# Reading an antibody interface, mutation by mutation

The starting design is an antibody Fv that sits against helices and neighbouring loops of its target, a response regulatory domain-containing protein from the Parcubacteria group. Nothing here has been assayed: every structure and every effect on binding is a model's prediction.

Target sequence: MAEEIKKKIVIVEDDPFLNRVLLSKLKKFDFDIIQIKDGNKVMDIISKEMPDLILLDLMLPQKSGFEILADLKKDVKLKDIPVLILTNLGQDEEKKRGLSLGALEYLVKTDIKLEEIVEKINNYLKI

Starting design: VH: QVQLQESGPGLVKPSETLSLTCAVSGYSISGGYHWGWIRQPPGKGLEWIGSILGLEFTLYNPSLKSRVTISVDTSKNQFSLKLSSVTAADTAVYYCAGQGNSPSSVDNWGQGTLVTVSS VL: QSVLTQPPSVSAAPGQKVTISCSGSSSDFARQRISWYQQLPGTAPKRLIYDNSFRPSGIPDRFSGSKSGTSATLGITGLQTGDEADYYCGTLTSDETMVFGGGTKLEIK

Computed backbone of the complex, before any changes:
């Protein structure tokens, strides 16, 4: 019988209530979830945990999410980890910048349903 | 676009239960958004009553918590407020609220319905 | 115990600018996400600003929001007579309570 390894998600988001609801809905899919609120800790934790997917807010109190994305994508070991952006920054220039830095998708918080966020994550992680 | 419509009796007798329903259109109530109730006594400010977060967690104003129940009927795309043991101090315009993906703000307000508590 | 304090009223002439303050008394305020609402006479409130400084689609850029560690500010430029309304700040506290300020009446003279 093969040992099943849980898919690991890192969520970089400082809104505790969004985090709470996201965690509750994502746990229904048996994911291993790590939440980071401090942008300065992201690179160290991701390097240690090697997640299967990163959900990244660009508006963080310590370090720009754009800087984090750039650092992830220039790192030889981390660059292939898919990053989904979820942020209030919704202007075309910000969206173009995030995608050109290597994000898989750019999701604007006010434009997307919470259930769609959960569905996208699950679909990217299936097999 | 999310739209909210309150319904229920406009007059409630003291000591009885105030009961209101909010019909949601333009969004499935089970889609993960947050929903709430806010009231405004005549000539006064806004008072939050309670919210249900993503249909997972219910938060209530501590001053009302012993008398308040918020419930959801997903088959009707509606959520409801019950406030028990009302007095004249509960006379207010009652708003249902859509709070989107973040419960820190109210994205959409119903039109409001006045509920008067009187003998 | 969380209280958001607003001035009861402010006034200005058409075409001018005004600011409306919203003060919190604790370090919890620094982490709170402040929203602003306009309530025209006889109507439901309408959201102007969320997450301290973001405008929903359809809100003119003459409305702006900002926040410091102890105070949030709604700015309104190019005042119009239709801006005469009550304005509320609001937030969800770390105690899991949504609170509103007492409201500020804007008079256009």
């Amino acid at each position: 019988m093969a040992e099943e390894i849980k898919k690991k998600i890192v969520i970089v988001e400082d809104d505790p209530f969004l985090n709470r609801v996201l965690l509750s809905k994502l746990k229904k899919f048996d994911f291993d979830i790590i939440q980071i609120k401090d942008g300065n800790k992201v690179m160290d934790i991701i390097s240690k945990e090697m997640p299967d997917l990163i959900l990244l807010d660009l508006m963080l109190p310590q370090k720009s999410g754009f800087e984090i994305l750039a650092d992830l994508k220039k790192d030889v070991k981390l660059k292939d980890i898919p990053v989904l952006i979820l942020t209030n920054l919704g202007q075309d220039e910000e969206k173009k910048r995030g995608l050109s830095l290597g994000a898989l998708e750019y999701l604007v918080k006010t434009d997307i349903k919470l259930e769609e966020i959960v569905e996208k994550i699950n679909n990217y992680l299936k097999i | 676009q999310v739209q909210l419509q309150e319904s229920g009796p406009g007059l409630v007798k003291p000591s009885e239960t105030l009961s209101l329903t909010c019909a949601v259109s333009g969004y499935s109530i089970s889609g993960g958004y947050h929903w709430g109730w806010i009231r405004q006594p005549p000539g006064k400010g806004l008072e939050w009553i309670g919210s249900i977060l993503g249909l997972e967690f219910t938060l209530y104003n501590p001053s009302l918590k012993s008398r308040v129940t918020i419930s959801v009927d997903t088959s009707k795309n509606q959520f409801s407020l019950k406030l028990s043991s009302v007095t004249a101090a509960d006379t207010a315009v009652y708003y249902c609220a859509g709070q989107g993906n973040s419960p820190s703000s109210v994205d959409n307000w119903g039109q409001g319905t006045l509920v008067t508590v009187s003998s | 115990q969380s209280v958001l304090t607003q001035p009861p009223s402010v006034s200005a002439a058409p075409g001018q600018k005004v600011t409306i303050s919203c003060s919190g008394s604790s370090s919890d305020f620094a982490r709170q996400r402040i929203s602003w609402y306009q309530q025209l006479p006889g109507t439901a409130p309408k959201r102007l600003i969320y997450d301290n400084s973001f405008r929903p689609s359809g809100i003119p850029d003459r409305f702006s929001g900002s926040k410091s560690g102890t105070s949030a500010t709604l700015g309104i430029t190019g005042l119009q007579t239709g801006d005469e309304a009550d304005y509320y700040c609001g937030t969800l506290t770390s105690d899991e309570t949504m609170v509103f300020g007492g409201g500020t009446k804007l008079e256009i003279k």

Binder residues carry H: for the heavy chain or L: for the light chain, and target residues have no prefix. Numbering is sequential along each chain.

At the start, H:F57 lies against R20, V21 and S24, while H:G54 and H:E56 engage K25. H:H34 touches V21, and H:P103, L:L92 and L:E96 gather around F17. H:N101 hydrogen-bonds to the backbone of K109, I112 and L114, and L:R33 pairs with the acidic E13, D14 and D15.

Each round mutates the parent, the best design so far, and is judged against it.

## Round 1: H:F57->D

What happens when an aromatic ring in CDR-H2 gives way to a short acid?

Result: The variant is expected to be a much weaker binder. The parent's ring covers R20, V21 and S24, whereas the variant cannot be placed reliably on the target. This parent may depend on that packing, and it keeps its phenylalanine.

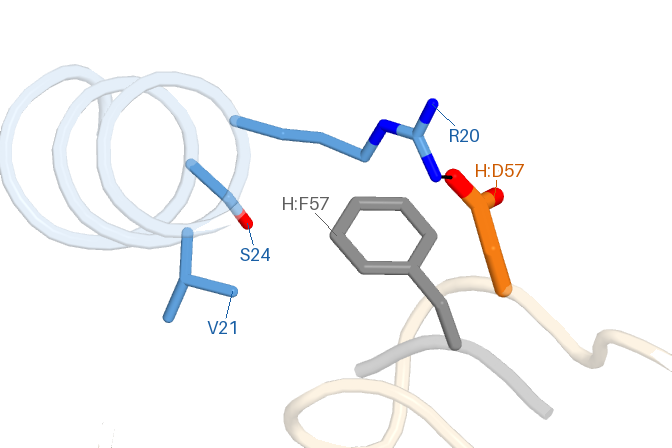
H:F57->D beside R20, V21 and S24, with the old side chain in gray, the new one in orange and target residues in blue. These views use one predicted model apiece and draw its polar contacts as dashes; only those that persist from model to model count as bonds in the text.

## Round 2: H:F57->T

How does a small, uncharged threonine fare at the same position?

Result: The mutation is predicted to impair binding greatly, and the parent stays. No dependable pose emerges to show what replaces the ring's contacts. Since threonine is neutral, charge alone is unlikely to explain round 1.

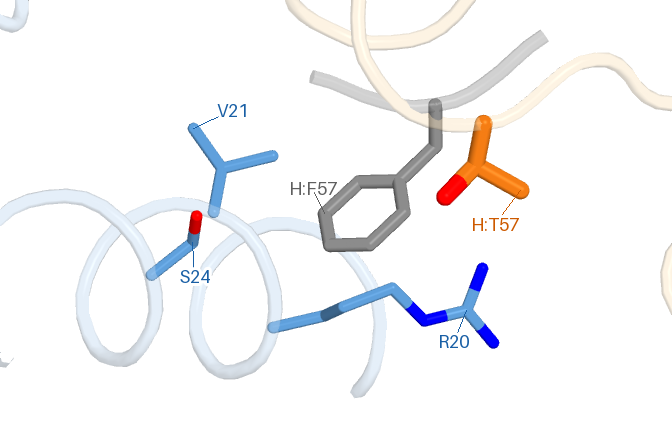
H:F57->T with the target's R20, V21 and S24.

## Round 3: H:F57->I

Can the branched hydrocarbon of isoleucine stand in for the ring?

Result: This variant is expected to be a weaker binder, though the loss is smaller than with aspartate or threonine. Its placement is also uncertain. The trend suggests that hydrophobic bulk helps here in the starting design, which remains the parent.

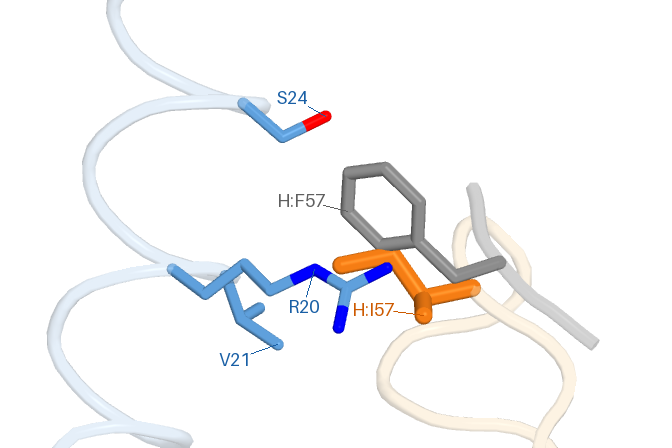
H:F57->I next to R20, V21 and S24.

## Round 4: H:H34->V

What does trading a CDR-H1 histidine for a smaller, nonpolar valine do?

Result: The mutation is predicted to improve binding and is carried forward. Histidine touches V21, while valine meets F17. H:L53 now packs against F17 and R20, and the H:S30 backbone hydrogen-bonds to K25. Meanwhile H:Y27 leaves K113, and H:F57 leaves V21 and S24. The smaller residue may let the heavy chain settle differently around F17.

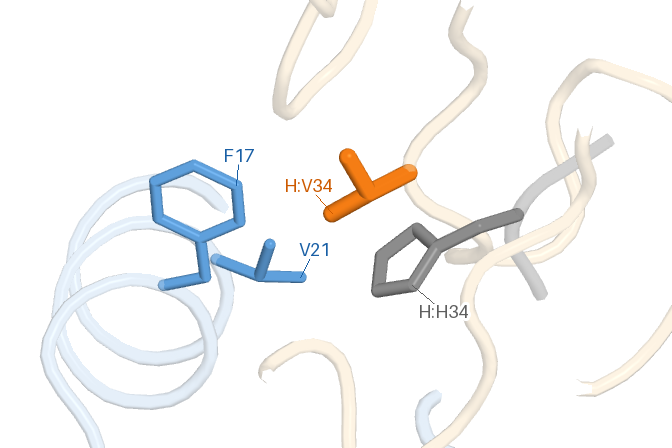
H:H34->V shown with F17 and V21.

## Round 5: H:S104->G

Does it matter if this CDR-H3 serine loses its side chain?

Result: The glycine variant is expected to be a weaker binder, so serine stays. In the parent, H:S104 hydrogen-bonds to D15 through both backbone and hydroxyl, a good match for a carboxylate. Glycine holds no lasting contact, probably because it lacks the hydroxyl and loosens the loop.

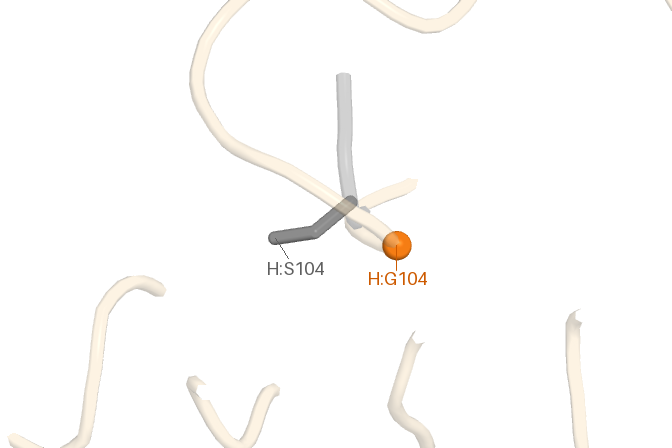
H:S104->G, with the old binder laid onto the new pose and no target residue near enough to draw.

## Round 6: H:V34->A and L:F54->M

What follows when H:V34 shrinks to alanine and a CDR-L2 ring becomes a flexible methionine?

Result: Together they are predicted to improve binding, and both enter the parent. Alanine gives up valine's contact with F17 and makes no steady replacement. L:M54 rests on L89, where the ring also reaches M59 and N88.

The gains lie elsewhere: H:Y33 packs against L18, H:Y27 returns to K113, and H:G31 forms a backbone hydrogen bond with the L114 backbone. The bonds from H:S30 to K25 and from H:N101 to K109 and I112 disappear. A reseating of CDR-H1 may explain the benefit, but neither mutation can be credited alone.

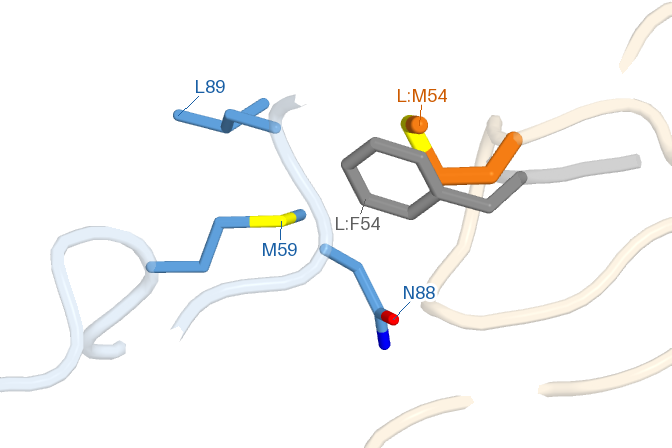
L:F54->M among M59, N88 and L89.

## Round 7: H:F57->L and L:R33->L

How does the design respond to leucines replacing the CDR-H2 phenylalanine and a CDR-L1 arginine?

Result: The pair is predicted to impair binding, and neither is kept. L:R33 forms salt bridges with E13, D14 and the target's D57 and hydrogen-bonds to the M59 backbone, despite the positive K109 nearby. Its replacement only grazes D15. Heavy position 57 switches from S24, which the ring touches in this parent, to R20, and H:L53 loses R20. Removing a positive charge from an acidic patch is a plausible cost, although the two effects are not separated.

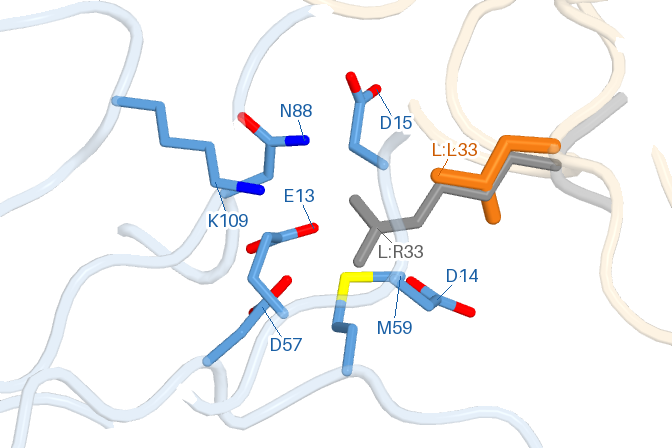
L:R33->L with the target's E13, D14, D15, D57, M59, N88 and K109.

## Round 8: H:N101->T

What comes of exchanging a CDR-H3 amide for a branched side chain with a hydroxyl?

Result: Binding is predicted to stay about the same, and the parent keeps asparagine. By now H:N101 simply leans on K109 and T110. Threonine retains the T110 contact, which may be enough for this position.

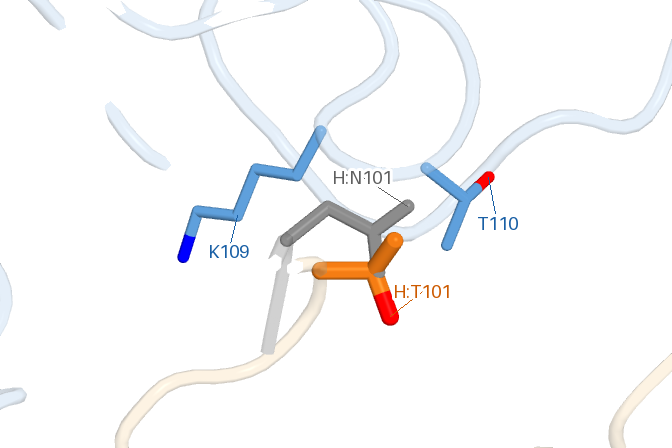
H:N101->T alongside K109 and T110.

## Round 9: H:G54->Q

What if a CDR-H2 glycine gains a long polar side chain?

Result: The variant is expected to be a weaker binder and is set aside. Glutamine reaches V21 and L114, but glycine's backbone hydrogen bond to K25 is gone. So are the contacts of H:Y27 with K113, H:G31 with L114 and H:W48 with F17. The added bulk seems to push neighbouring parts of the interface apart.

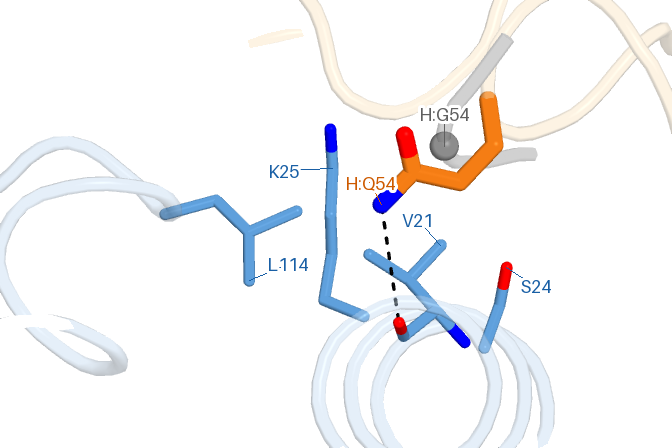
H:G54->Q near V21, S24, K25 and L114.

## Round 10: H:L53->D

How does aspartate compare with the similarly shaped leucine in CDR-H2?

Result: It is predicted to impair binding severely, so leucine remains. H:L53 lies across F17, R20 and V21, and the variant has no trustworthy pose. Even with R20 close by, burying a carboxylate against F17 and V21 probably costs too much.

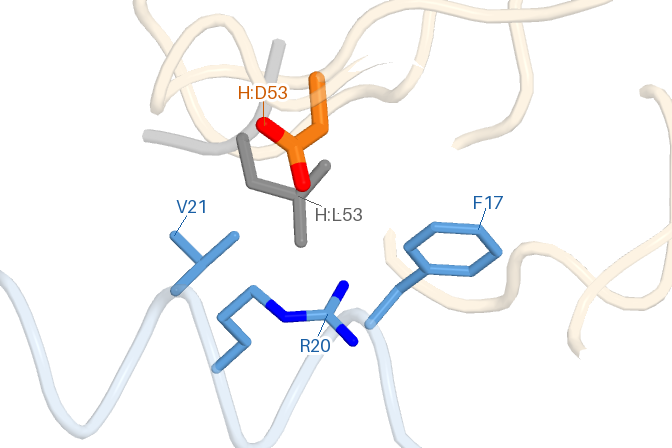
H:L53->D with F17, R20 and V21.

## Round 11: H:Y33->D

What is the effect of an aspartate in place of this CDR-H1 tyrosine?

Result: A much weaker binder is expected, and the parent is unchanged. The tyrosine sits on a hydrophobic patch formed by L18, L114 and I117. The variant's position is unresolved, but a short, charged side chain is presumably a poor cover for that surface.

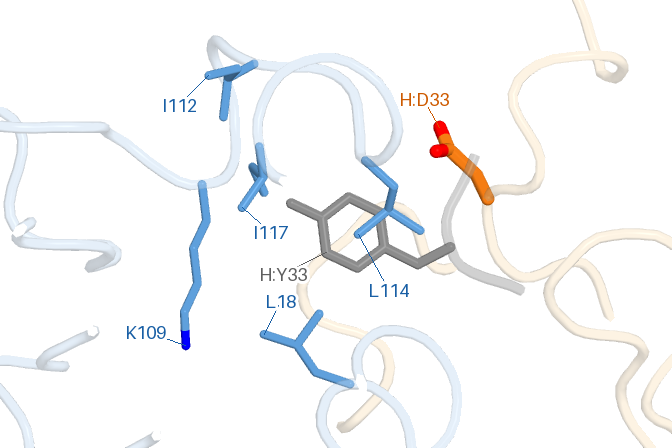
H:Y33->D amid L18, K109, I112, L114 and I117.

## Round 12: H:G32->R and H:E56->Y

What happens when a CDR-H1 glycine becomes arginine and a CDR-H2 glutamate becomes tyrosine?

Result: The combination is predicted to impair binding sharply and is dropped. In the parent, H:G32 brushes L114, while H:E56 hydrogen-bonds to S24 and forms a salt bridge with K28. The variant finds no reliable placement. Crowding near L114, loss of the charge pair, or both could be responsible.

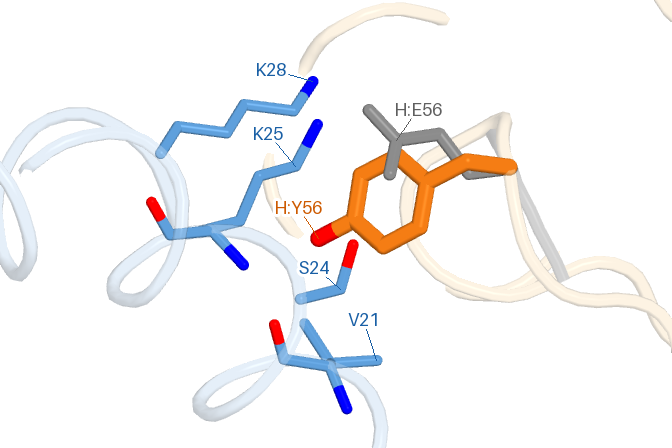
H:E56->Y with V21, S24, K25 and K28, the variant laid onto the earlier design's pose.

## Round 13: L:E96->T

How does a shorter, neutral residue do in place of this CDR-L3 glutamate?

Result: The threonine variant is expected to be a weaker binder, so glutamate is retained. L:E96 lies along R20 and forms a salt bridge with it. Threonine merely skims P16, F17 and R20, and H:W48 loses F17. Both reach and charge appear useful here.

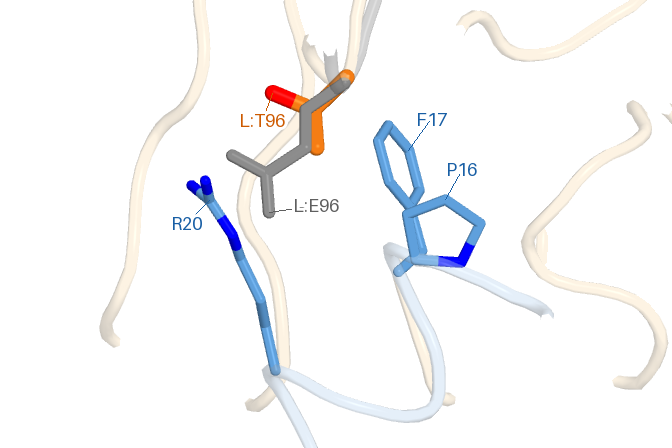
L:E96->T beside P16, F17 and R20.

## Round 14: H:F57->D

What does the mutation from round 1 do in the current parent?

Result: This time it is predicted to improve binding, and it is carried forward. The ring in this parent touches only S24. Aspartate instead forms a salt bridge with R20, and H:L59 also gains contact with that arginine.

The two parents differ only at heavy position 34 and light position 54. Those changes seem to leave the ring less to do and to position an acid to meet R20. A mutation's effect can reverse with its background.

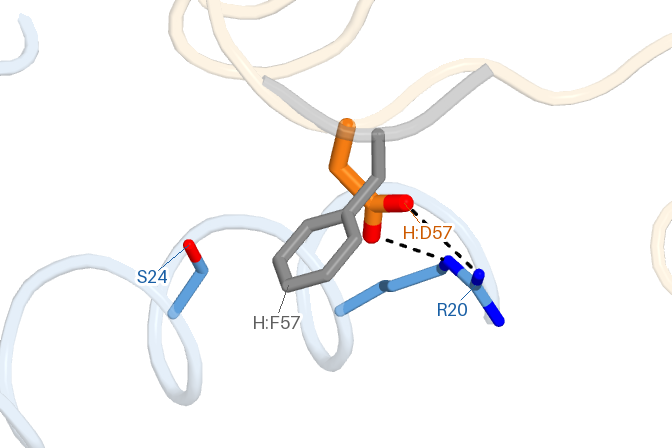
H:F57->D shown with R20 and S24.

## Round 15: L:L92->V

What comes of trimming a CDR-L3 leucine to valine?

Result: The variant is expected to be a stronger binder and becomes the parent. Both side chains pack against P16 and F17, so their own contacts do not explain the difference. Elsewhere, H:S104 gains a hydrogen bond to the F17 backbone and L:R33 meets D15, although L:D51 also approaches the like-charged D15. Valine may allow a closer fit that outweighs this repulsion.

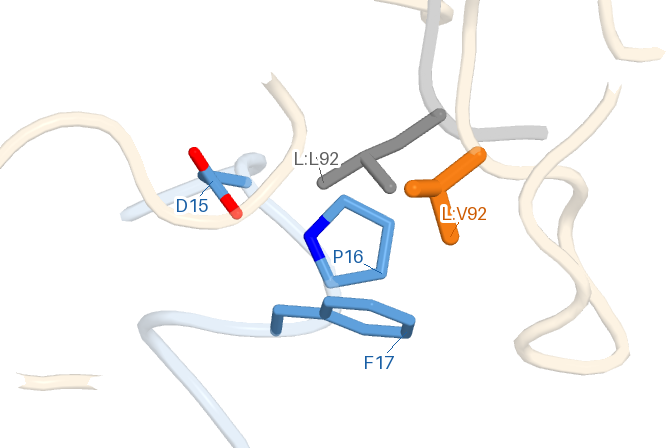
L:L92->V next to D15, P16 and F17.

## Round 16: H:L59->Y and H:P103->N

What if a CDR-H2 leucine and a CDR-H3 proline both become residues with hydrogen-bonding side chains?

Result: The pair is predicted to impair binding, and the parent stands. Tyrosine keeps leucine's contact with R20 and adds a hydrogen bond, but leaves F17. Asparagine trades proline's packing on F17 and L18 for contact with D15 and hydrogen bonds to N88 and K109.

H:S51 and H:S104 pick up packing on F17, and H:N101 bonds to the T110 backbone, but H:W48 loses F17 and H:D57 loses R20, salt bridge included. The new polar contacts apparently do not repay what is displaced, though either mutation could be the cause.

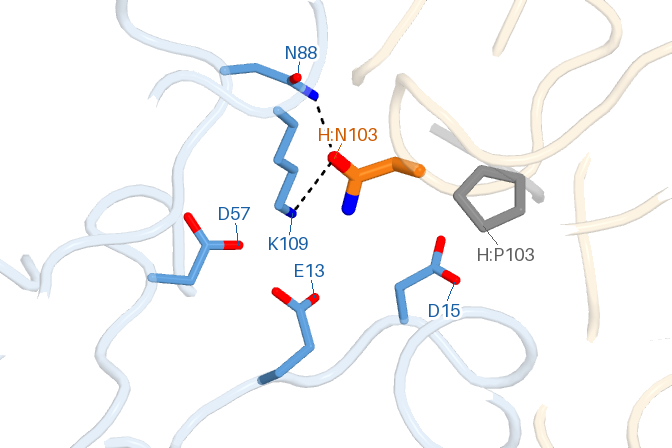
H:P103->N with the target's E13, D15, D57, N88 and K109, the old binder laid onto the new pose.

## The final design

The best design of the series comes from round 15 and carries H:H34->A, H:F57->D, L:F54->M and L:L92->V. It is expected to be a much stronger binder than the start, and its interface is modelled with confidence.

Final sequence: VH: QVQLQESGPGLVKPSETLSLTCAVSGYSISGGYAWGWIRQPPGKGLEWIGSILGLEDTLYNPSLKSRVTISVDTSKNQFSLKLSSVTAADTAVYYCAGQGNSPSSVDNWGQGTLVTVSS VL: QSVLTQPPSVSAAPGQKVTISCSGSSSDFARQRISWYQQLPGTAPKRLIYDNSMRPSGIPDRFSGSKSGTSATLGITGLQTGDEADYYCGTVTSDETMVFGGGTKLEIK

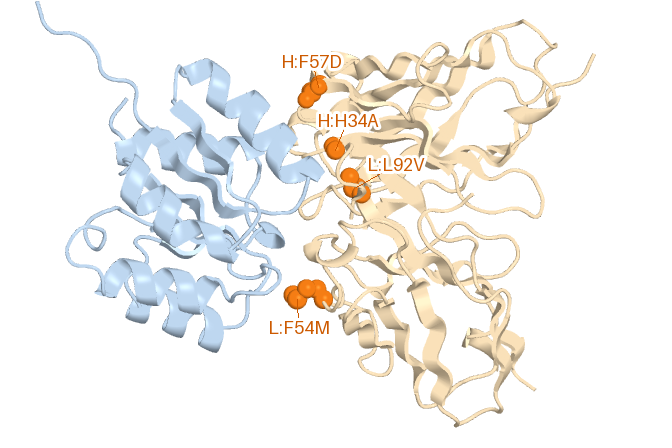
The whole final complex, with the target in pale blue, the binder in pale orange and side chains that differ from the start as orange spheres.

## What this target wants from a binder

The predictions favor a hydrophobic centre. H:L53, H:L59, H:P103, L:V92 and the framework residue H:W48 surround F17, while the ring of H:Y33 covers L18, L114 and I117. Smaller nonpolar residues are favored at heavy position 34 and light position 92, though H:A34 is tested only together with L:M54.

Around that centre, they favor complementary polar groups: L:R33 at the acidic E13, D14 and D57, the H:S104 hydroxyl at D15, and the acids L:E96 and H:D57 at R20. H:D57 is favored only in the later background. H:E56 pairs with K28, though like L:R33 it is never changed alone. Heavy position 101 accepts asparagine or threonine.

The predictions argue against acids in place of H:Y33 or H:L53, bulk at H:G54, and removing the H:S104 hydroxyl or the L:E96 charge. More tentatively, they favor preserving the packing around F17 over trading it for extra hydrogen bonds.